This site asks a binder to satisfy two kinds of chemistry at once. The target is a CBS domain-containing protein from Natranaerobiales, and the patch in question mixes greasy side chains (Ile44, Met45, Val94, Met97) with acidic ones (Glu17, Asp52, Asp100). Between them, the loop from Ser98 to Val101 exposes backbone that can hydrogen-bond. A binder must cover the grease, answer the charge and leave few polar groups unpaired.

Structures and outcomes alike were computed, the binding labels coming from scores on predicted interfaces; nothing was measured, and whether any design really binds is unknown.

Target sequence: MFARDIMTKELITVSPETTVDQAAKIMSEKNISGLPVIDEDNRIMGIVTEGDLLGKHKKIDPPGYIEFLGGIIFTESQDEYFEQLQKYVATKVVQLMSTDVVTVTPDTPVEELPTLMDQKEIKRVLVTEKGKLIGIVSRADVIRALS

The binder was a nanobody of 126 residues, numbered here sequentially along the chain.

Starting nanobody: QVQLVESGGGLVQAGDSLRLSCAASGRTFSDANIGWFRQALGKEREFVAVITSSFDATYYTDSVKGRFTISRDNAKNTVYLQMNSLKPEDTAVYYCARTLSTRMPFMLPGVGYDYWGQGTQVTVSS

This is the structural model for those sequences.
Amino acid sequence: MFARDIMTKELITVSPETTVDQAAKIMSEKNISGLPVIDEDNRIMGIVTEGDLLGKHKKIDPPGYIEFLGGIIFTESQDEYFEQLQKYVATKVVQLMSTDVVTVTPDTPVEELPTLMDQKEIKRVLVTEKGKLIGIVSRADVIRALS
Amino acid sequence: QVQLVESGGGLVQAGDSLRLSCAASGRTFSDANIGWFRQALGKEREFVAVITSSFDATYYTDSVKGRFTISRDNAKNTVYLQMNSLKPEDTAVYYCARTLSTRMPFMLPGVGYDYWGQGTQVTVSS
């Protein structure tokens, strides 16, 4: 049993021009935590996750509070507040995405996927052929296949 | 040590083309994201284009899309920026930059780029 046998072929992807709000909406509506970012030629550019959109690695302690989908956070000083606000209101996923994309081939044995996901600390792995995205395998896909 | 050297700048008329080159000493270009940035007089340095290390995917700022093309020649350890249909607004010092980091926005100048060229002047007269 190989990655091609269990992968999701109906791919939900975004372009580098997709806004943070649009990506967050897709993730919520489709109940998924990560979106591949692909160019016009279906080549992988990167991946954006819920964590990327929420800015969870930043510590902000603002004097006021503004709630906005996409993780708007405040600071105590005007300069710090403005800089951090600019980072959280980044309008396009290309500005937030990771370019360290974990991929496998369609011929990758399913038994190898749990170890890879644990070692790379990822919940999804992308299946590529000749640099193009052809599928996605989640932890749930692997569990179903091995049970 | 890695050095990045831009070349190909000059004075041209609006509508002309130029090809910028970014050559690296060393072996680092094939594994790196390579970006072009520009800084016009009195303005902040801004993103122009990038080519990724994974799959050579490209991305461009809106004002140059369709006119500029970034490409990579790993055998020559060189990245090119083909600039067509140049406008006076394209007048700037153009810099190439490299990053191996994958956790930082590669469209922001000075964030995560570990090597920068000295820059090459492009001047487009009307």

In the starting model, CDR2 laid Phe55 on the target's Ile44, Thr103 and Gly131, Ala57 on Met45, and Tyr59 on Pro16, Glu17, Met45 and Val94, with a hydrogen bond from Tyr59 to Glu17. In CDR3, Arg103 formed a salt bridge with Asp52, the Thr102 backbone bonded to Ser98 and Thr99, and Phe106 covered Val94, Met97 and Thr99. This was the first reference.

## Mutant 1: Phe106 to Ser

For the nanobody in complex with the target, Phe106 to Ser was predicted to be an affinity-reducing change, and the reference stood. Phe106, in CDR3, had rested its ring against the target's Val94, Met97 and Thr99. The model gave no reliable placement for Ser106. A likely reason is size and polarity: serine is too small and too polar to replace that greasy contact.

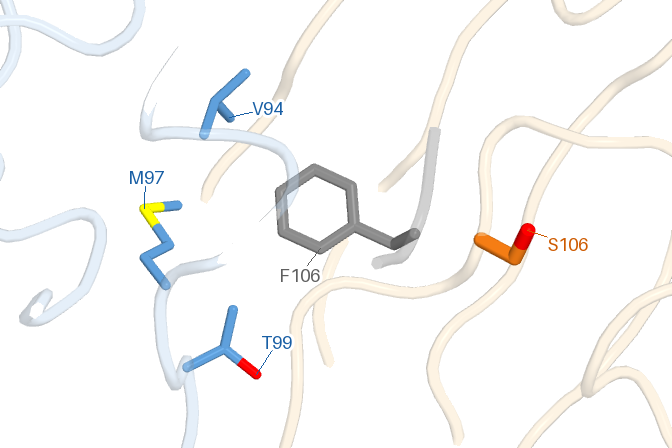
Close-up of Phe106 to Ser, old side chain gray and new one orange, with the target's Val94, Met97 and Thr99 in blue. Dashes in these pictures mark polar contacts in a single prediction; the description keeps to bonds found in a majority of the models.

## Mutant 2: Asn33 to Gln

Basically, Asn33 to Gln pushed predicted binding nowhere, so the reference was kept. Asn33, in CDR1, had only grazed the target's Thr99, whereas Gln33 hydrogen-bonded to it. The pose also shifted. Thr52 now met Thr99, Val111 met Phe82, and the Met104 backbone bonded to Gln86, while Phe55 lost Gly131 and the binder's Asp62 moved away from the like-charged Glu17. The new contacts may simply have been offset by the cost of rearrangement.

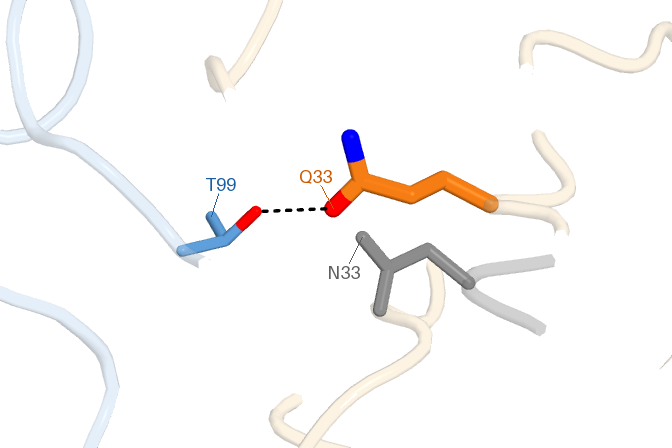
Close-up of Asn33 to Gln, with the target's Thr99.

## Mutant 3: Phe55 to Glu

Incorporating Phe55 to Glu was predicted to reduce affinity, and the mutation was dropped. Phe55, in CDR2, had packed on the target's Ile44, Thr103 and Gly131. With glutamate there, no dependable pose emerged. The probable problem was a negative charge placed where the aromatic ring had sat against greasy Ile44.

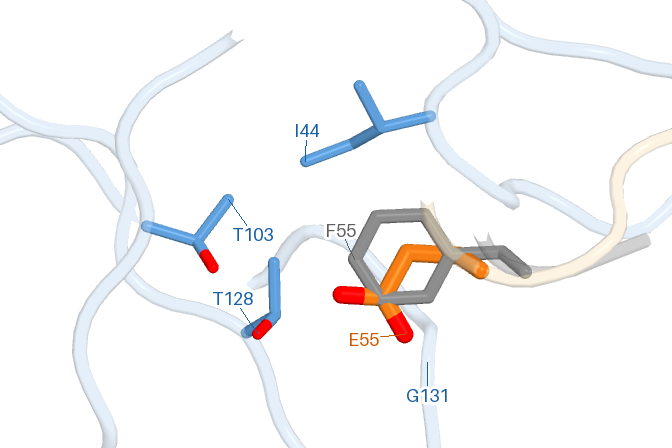
Close-up of Phe55 to Glu, with the target's Ile44, Thr103, Thr128 and Gly131.

## Mutant 4: Phe55 to Trp

Our model suggested that Phe55 to Trp hinders recognition of the target, so Phe55 stayed in the reference. The same contacts with Ile44, Thr103 and Gly131 were at stake, and Trp55 could not be placed with confidence. Tryptophan is both aromatic and greasy, so those qualities alone were not enough here. Its larger bulk may have been hard to accommodate.

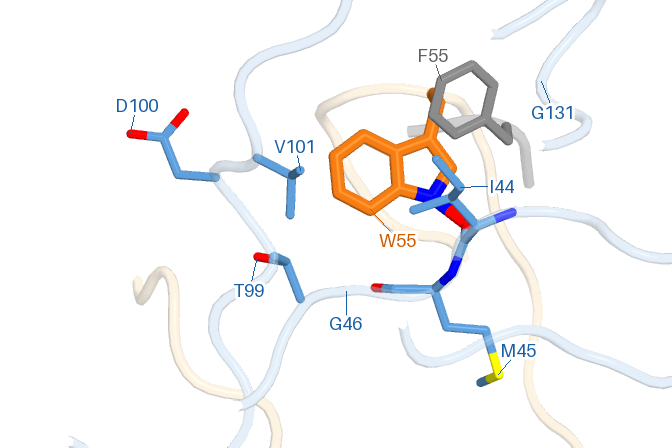
Close-up of Phe55 to Trp, with the target's Ile44, Met45, Gly46, Thr99, Asp100, Val101 and Gly131.

## Mutant 5: Phe55 to Ile

With Phe55 to Ile, the complex was predicted to form less readily, and the reference was again unchanged. Isoleucine is greasy, as phenylalanine is, yet its placement against the Ile44, Thr103 and Gly131 surface was uncertain. The contacts do not explain this result; they show only what Phe55 had been touching.

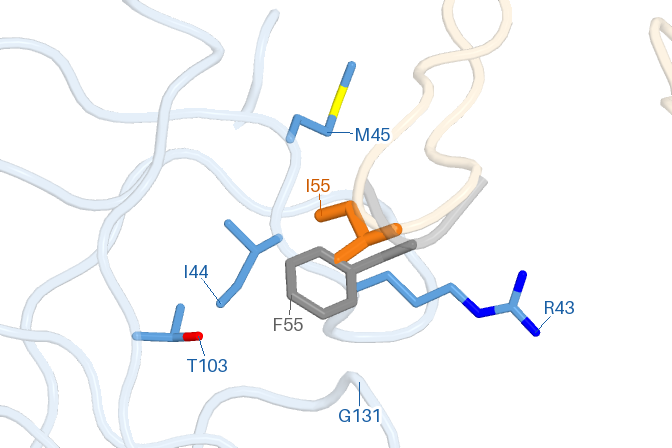
Close-up of Phe55 to Ile, the variant laid onto the earlier design's pose, with the target's Arg43, Ile44, Met45, Thr103 and Gly131.

## Mutant 6: Asn33 to Gly, Thr102 to Phe, Phe106 to His

For the nanobody in complex with the target, this triple mutant was predicted to be an affinity-reducing change, and none of it was carried forward. Asn33 had made little contact. Thr102, in CDR3, had packed on the target's Thr99 and Asp100 while its backbone bonded to Ser98 and Thr99, and Phe106 had covered Val94, Met97 and Thr99. None of the three new residues settled into a trustworthy position. Disturbing two CDR3 contact residues together may have cost the loop its footing, but the blame cannot be divided.

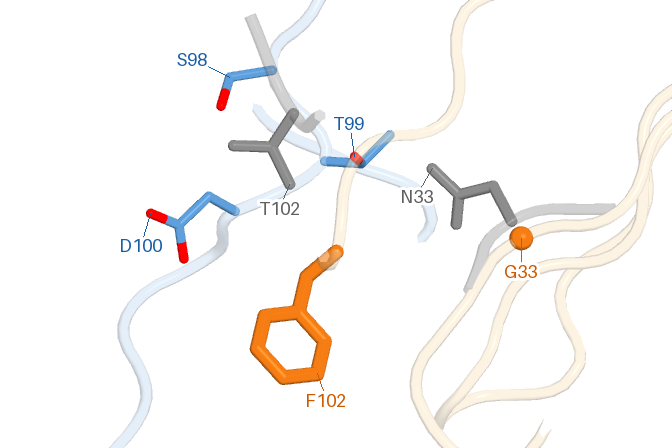
Close-up of Asn33 to Gly and Thr102 to Phe, the variant laid onto the earlier design's pose, with the target's Ser98, Thr99 and Asp100.

## Mutant 7: Tyr59 to Leu, Ser101 to Thr, Pro105 to Leu

Basically, this trio pushed predicted binding downward, leaving the reference in place. Tyr59, in CDR2, had been the busiest of the three, packing on Pro16, Glu17, Met45 and Val94 and hydrogen-bonding to Glu17. Ser101 and Pro105, in CDR3, had made only marginal contact with Thr99 and Gln95. The mutant's interface was unresolved. Leucine cannot make tyrosine's hydrogen bond, which may have contributed, though the three mutations were not separated.

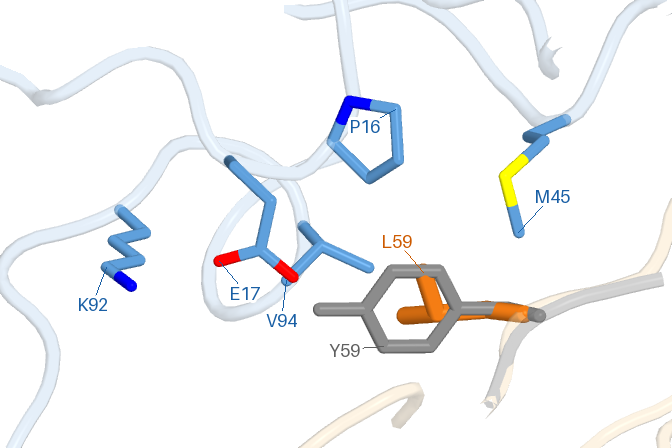
Close-up of Tyr59 to Leu, with the target's Pro16, Glu17, Met45, Lys92 and Val94.

## Mutant 8: Tyr59 to Asn

Incorporating Tyr59 to Asn was predicted to reduce affinity, and Tyr59 was retained. This mutant changed position 59 alone, so the loss belongs to that substitution. Asparagine can still hydrogen-bond, but it is smaller and has no aromatic ring. It probably could not cover Pro16, Met45 and Val94 as tyrosine had, and the model found no firm position for it.

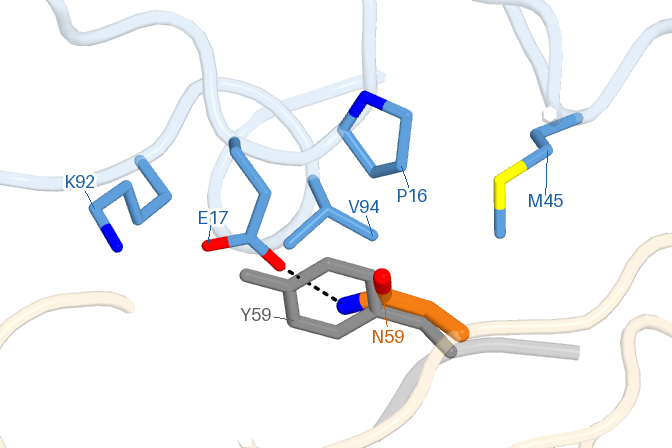
Close-up of Tyr59 to Asn, with the target's Pro16, Glu17, Met45, Lys92 and Val94.

## Mutant 9: Phe55 to Gln

Our model suggested that Phe55 to Gln hinders recognition of the target, so the reference kept its phenylalanine. Glutamine is uncharged but polar, and its predicted position was not reliable. A polar amide was probably a poor substitute for the ring that had lain on Ile44, Thr103 and Gly131.

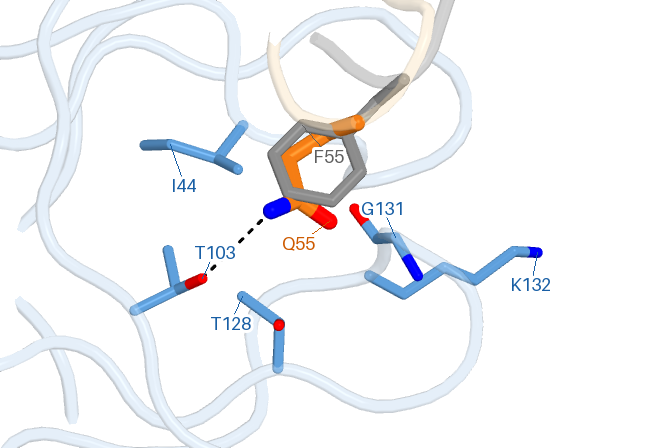
Close-up of Phe55 to Gln, with the target's Ile44, Thr103, Thr128, Gly131 and Lys132.

## Mutant 10: Ser54 to Asn

With Ser54 to Asn, the complex was predicted to form more readily, and this mutant became the new reference. Ser54, in CDR2, had made only glancing contact with the target's Ile44 and Thr99. The Asn54 side chain hydrogen-bonded to the backbone of Thr99. Asparagine's longer, polar side chain probably allowed it to reach a backbone group that serine had not engaged.

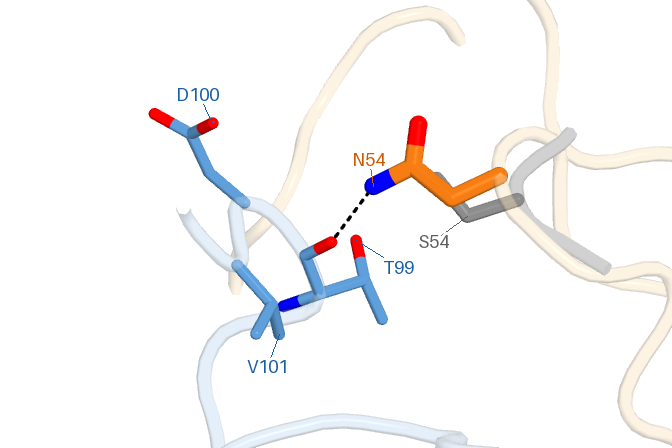
Close-up of Ser54 to Asn, with the target's Thr99, Asp100 and Val101.

## Mutant 11: Pro105 to Arg

For the nanobody in complex with the target, Pro105 to Arg was predicted to be an affinity-reducing change; the Asn54 reference remained. In that reference, Pro105 packed on the target's Gln86. Arg105 had no well-defined pose. Exchanging a compact, rigid residue for a long, charged one may have upset CDR3, though the contacts alone do not settle the cause.

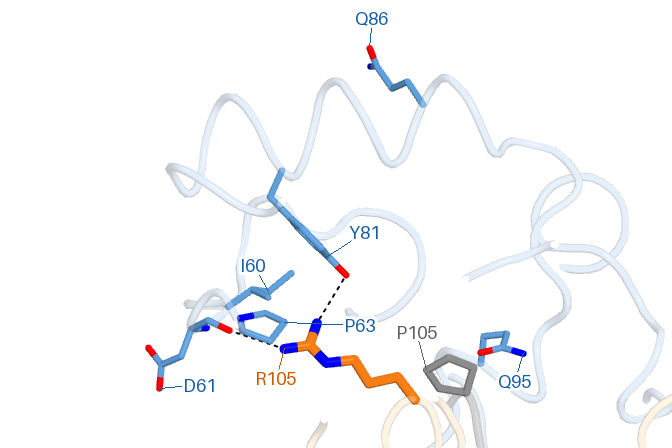
Close-up of Pro105 to Arg, with the target's Ile60, Asp61, Pro63, Tyr81, Gln86 and Gln95.

## Mutant 12: Thr52 to His, Phe106 to Pro, Met107 to His

Basically, this triple mutant pushed predicted binding sharply downward, and the reference did not change. Thr52, in CDR2, had packed on Met45, and Phe106 on Met97 and Thr99, while Met107 had lightly touched Val94 and Gln95. No convincing arrangement replaced these contacts. Two greasy CDR3 side chains were altered at once, which may have weakened the cover over this part of the target, but no single mutation can be held responsible.

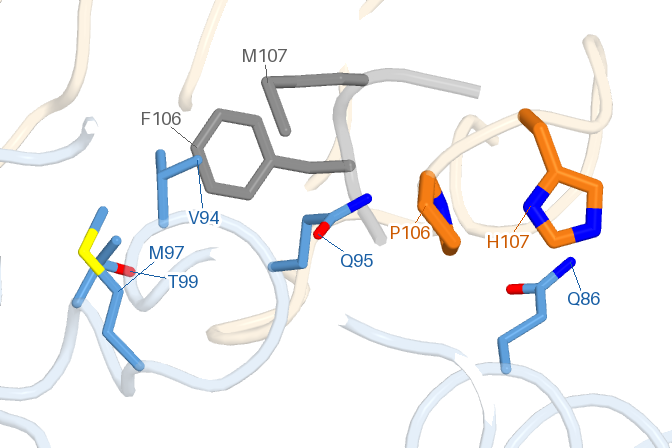
Close-up of Phe106 to Pro and Met107 to His, the variant laid onto the earlier design's pose, with the target's Gln86, Val94, Gln95, Met97 and Thr99.

## Mutant 13: Phe55 to Val, Pro105 to Gly, Phe106 to Glu

Incorporating these three mutations together was predicted to boost affinity by a large margin, and all three entered the new reference. Val55 packed on the target's Ile44 and Val101, in place of Phe55's contacts with Ile44, Thr103 and Gly131. Gly105 paired backbone to backbone with Gln95, where Pro105 had packed on Gln86. Glu106 made no lasting contact, giving up Phe106's hold on Met97 and Thr99.

The pose shifted as well. Met104 gained a backbone pairing with Met97, the Thr102 backbone bonded to Thr99, and Thr52 packed on Thr99. Tyr59 no longer packed on Glu17, Thr102 no longer packed on Thr99, and Asp62 again left Glu17. The added backbone bonds may have outweighed the lost aromatic packing, but the gain belongs to the set, not to any one member.

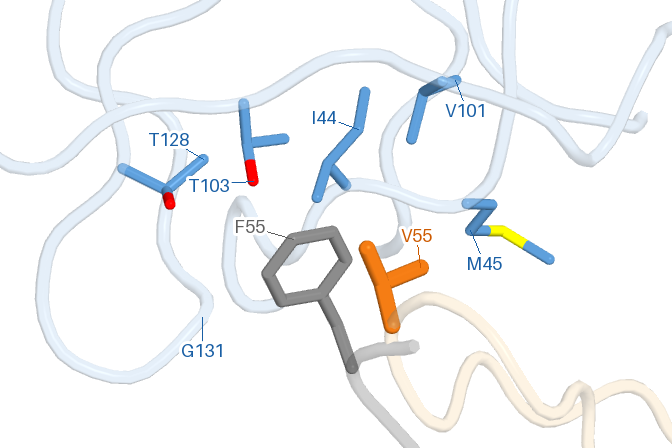
Close-up of Phe55 to Val, with the target's Ile44, Met45, Val101, Thr103, Thr128 and Gly131.

## Mutant 14: Gly110 to Ala

Our model suggested that Gly110 to Ala enhances recognition of the target, so alanine was carried forward. Position 110, in CDR3, had no steady target contact before or after, and Leu108 even lost its packing on Val94. The contacts therefore do not explain the gain. Alanine is less flexible than glycine, which may have steadied the loop.

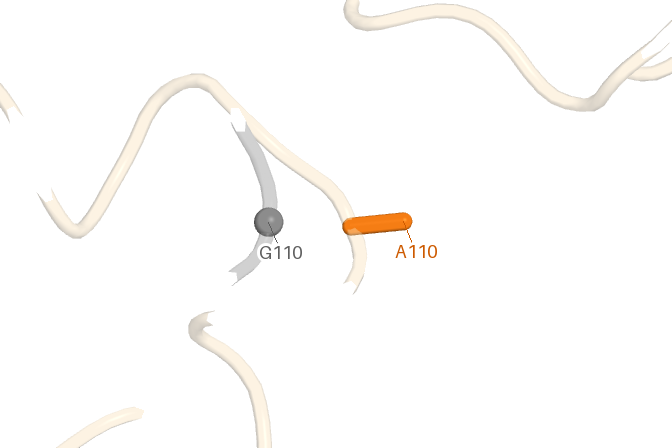
Close-up of Gly110 to Ala; no target residue is close enough to be drawn.

## Mutant 15: Asn54 to Tyr, Ala57 to Val, Leu108 to Ile

With these three mutations, the complex was predicted to form far less readily, and the reference was untouched. Its Asn54 side chain now hydrogen-bonded to the backbone of Val101, Ala57 packed on Met45, and Leu108 barely reached Gln95. None of the replacements found a credible position. Added bulk at 54 and 57 may have crowded CDR2, although the mutations were never tested apart.

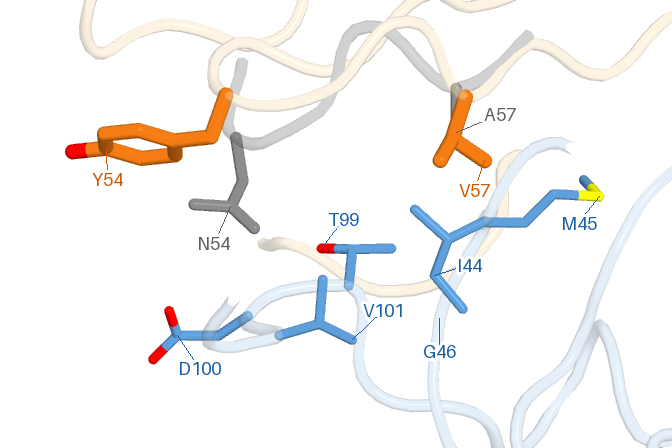
Close-up of Asn54 to Tyr and Ala57 to Val, the variant laid onto the earlier design's pose, with the target's Ile44, Met45, Gly46, Thr99, Asp100 and Val101.

## Mutant 16: Phe29 to Leu, Asn54 to Ser, Met107 to Leu

For the nanobody in complex with the target, this combination was predicted to be an affinity-reducing change, and it was set aside. Ser54 kept the side-chain bond to the Val101 backbone, and position 29, in CDR1, had no steady contact either way. Leu107 merely brushed Thr99, on which Met107 had packed, and Val55 lost Val101. Gly105 did gain a backbone pairing with Gln95. The weakened packing may have mattered more, but the three mutations remain entangled.

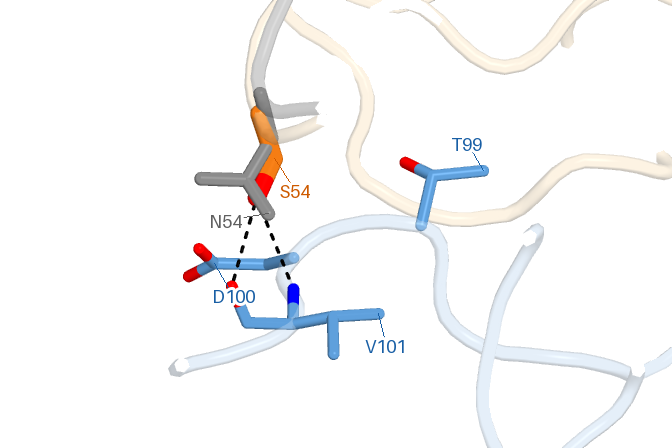
Close-up of Asn54 to Ser, with the target's Thr99, Asp100 and Val101.

## Mutant 17: Asn54 to Asp

Basically, Asn54 to Asp pushed predicted binding steeply downward, so Asn54 stayed. Aspartate is close to asparagine in size but carries a negative charge, and it had no reliable pose beside Val101. That charge, near the target's own Asp100, was probably unwelcome.

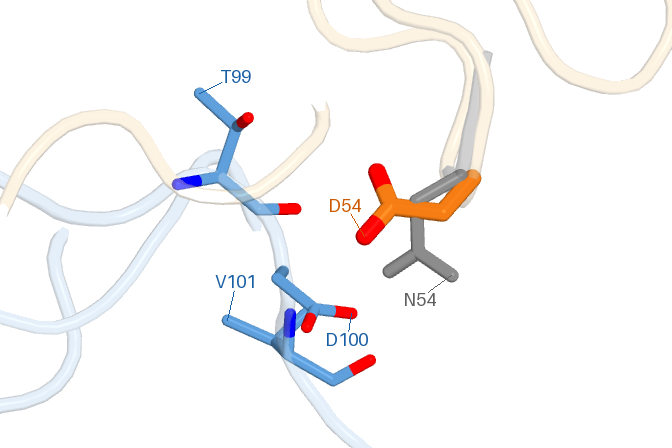
Close-up of Asn54 to Asp, the variant laid onto the earlier design's pose, with the target's Thr99, Asp100 and Val101.

## The final reference

The best design overall was the Gly110 to Ala mutant, which also carried Ser54 to Asn, Phe55 to Val, Pro105 to Gly and Phe106 to Glu. It was predicted to bind far better than the starting nanobody.

Final nanobody: QVQLVESGGGLVQAGDSLRLSCAASGRTFSDANIGWFRQALGKEREFVAVITSNVDATYYTDSVKGRFTISRDNAKNTVYLQMNSLKPEDTAVYYCARTLSTRMGEMLPAVGYDYWGQGTQVTVSS

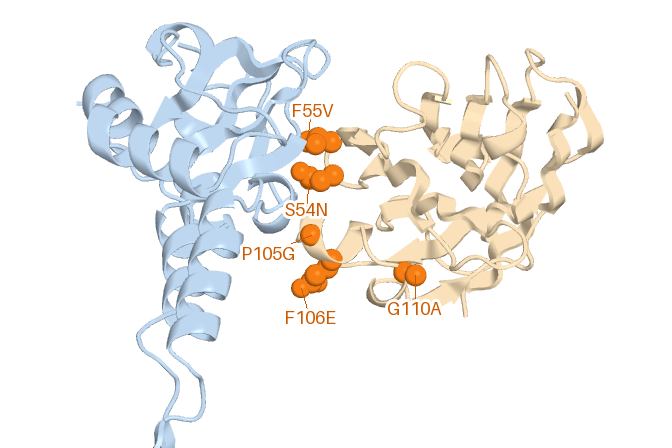
The whole final complex, target pale blue and binder pale orange, with the side chains that differ from the start as orange spheres.

## What this target wants from a binder

The predictions favor a CDR2 that combines modest greasy contacts with one well-placed polar group. Position 54 favors a neutral hydrogen-bonding side chain that reaches the target's Thr99 to Val101 backbone: asparagine improved on serine, while aspartate alone was strongly disfavored. At 55, valine served well beside Ile44 and Val101, but only alongside changes at 105 and 106; glutamate, glutamine, tryptophan and isoleucine each fell short in the earlier background. Position 59 favors tyrosine, whose ring covers Pro16, Met45 and Val94 while it hydrogen-bonds to Glu17.

In CDR3, the final model relies heavily on backbone bonds from Thr102, Met104 and Gly105 to the stretch from Val94 to Thr99. Arginine at 105 was unfavorable, and glycine was favored only as part of its set. Position 106 resists a simple rule: serine alone lost out to phenylalanine, yet glutamate belonged to the strongest combination.

Charge should be matched to the target's acids. Arg103 pairs with Asp52 and Lys65 with Glu17 in the final model, though neither was tested by mutation. The predictions advise against adding negative charge at 54, and suggest caution with bulk there and at 57, where the evidence comes from a combined mutant.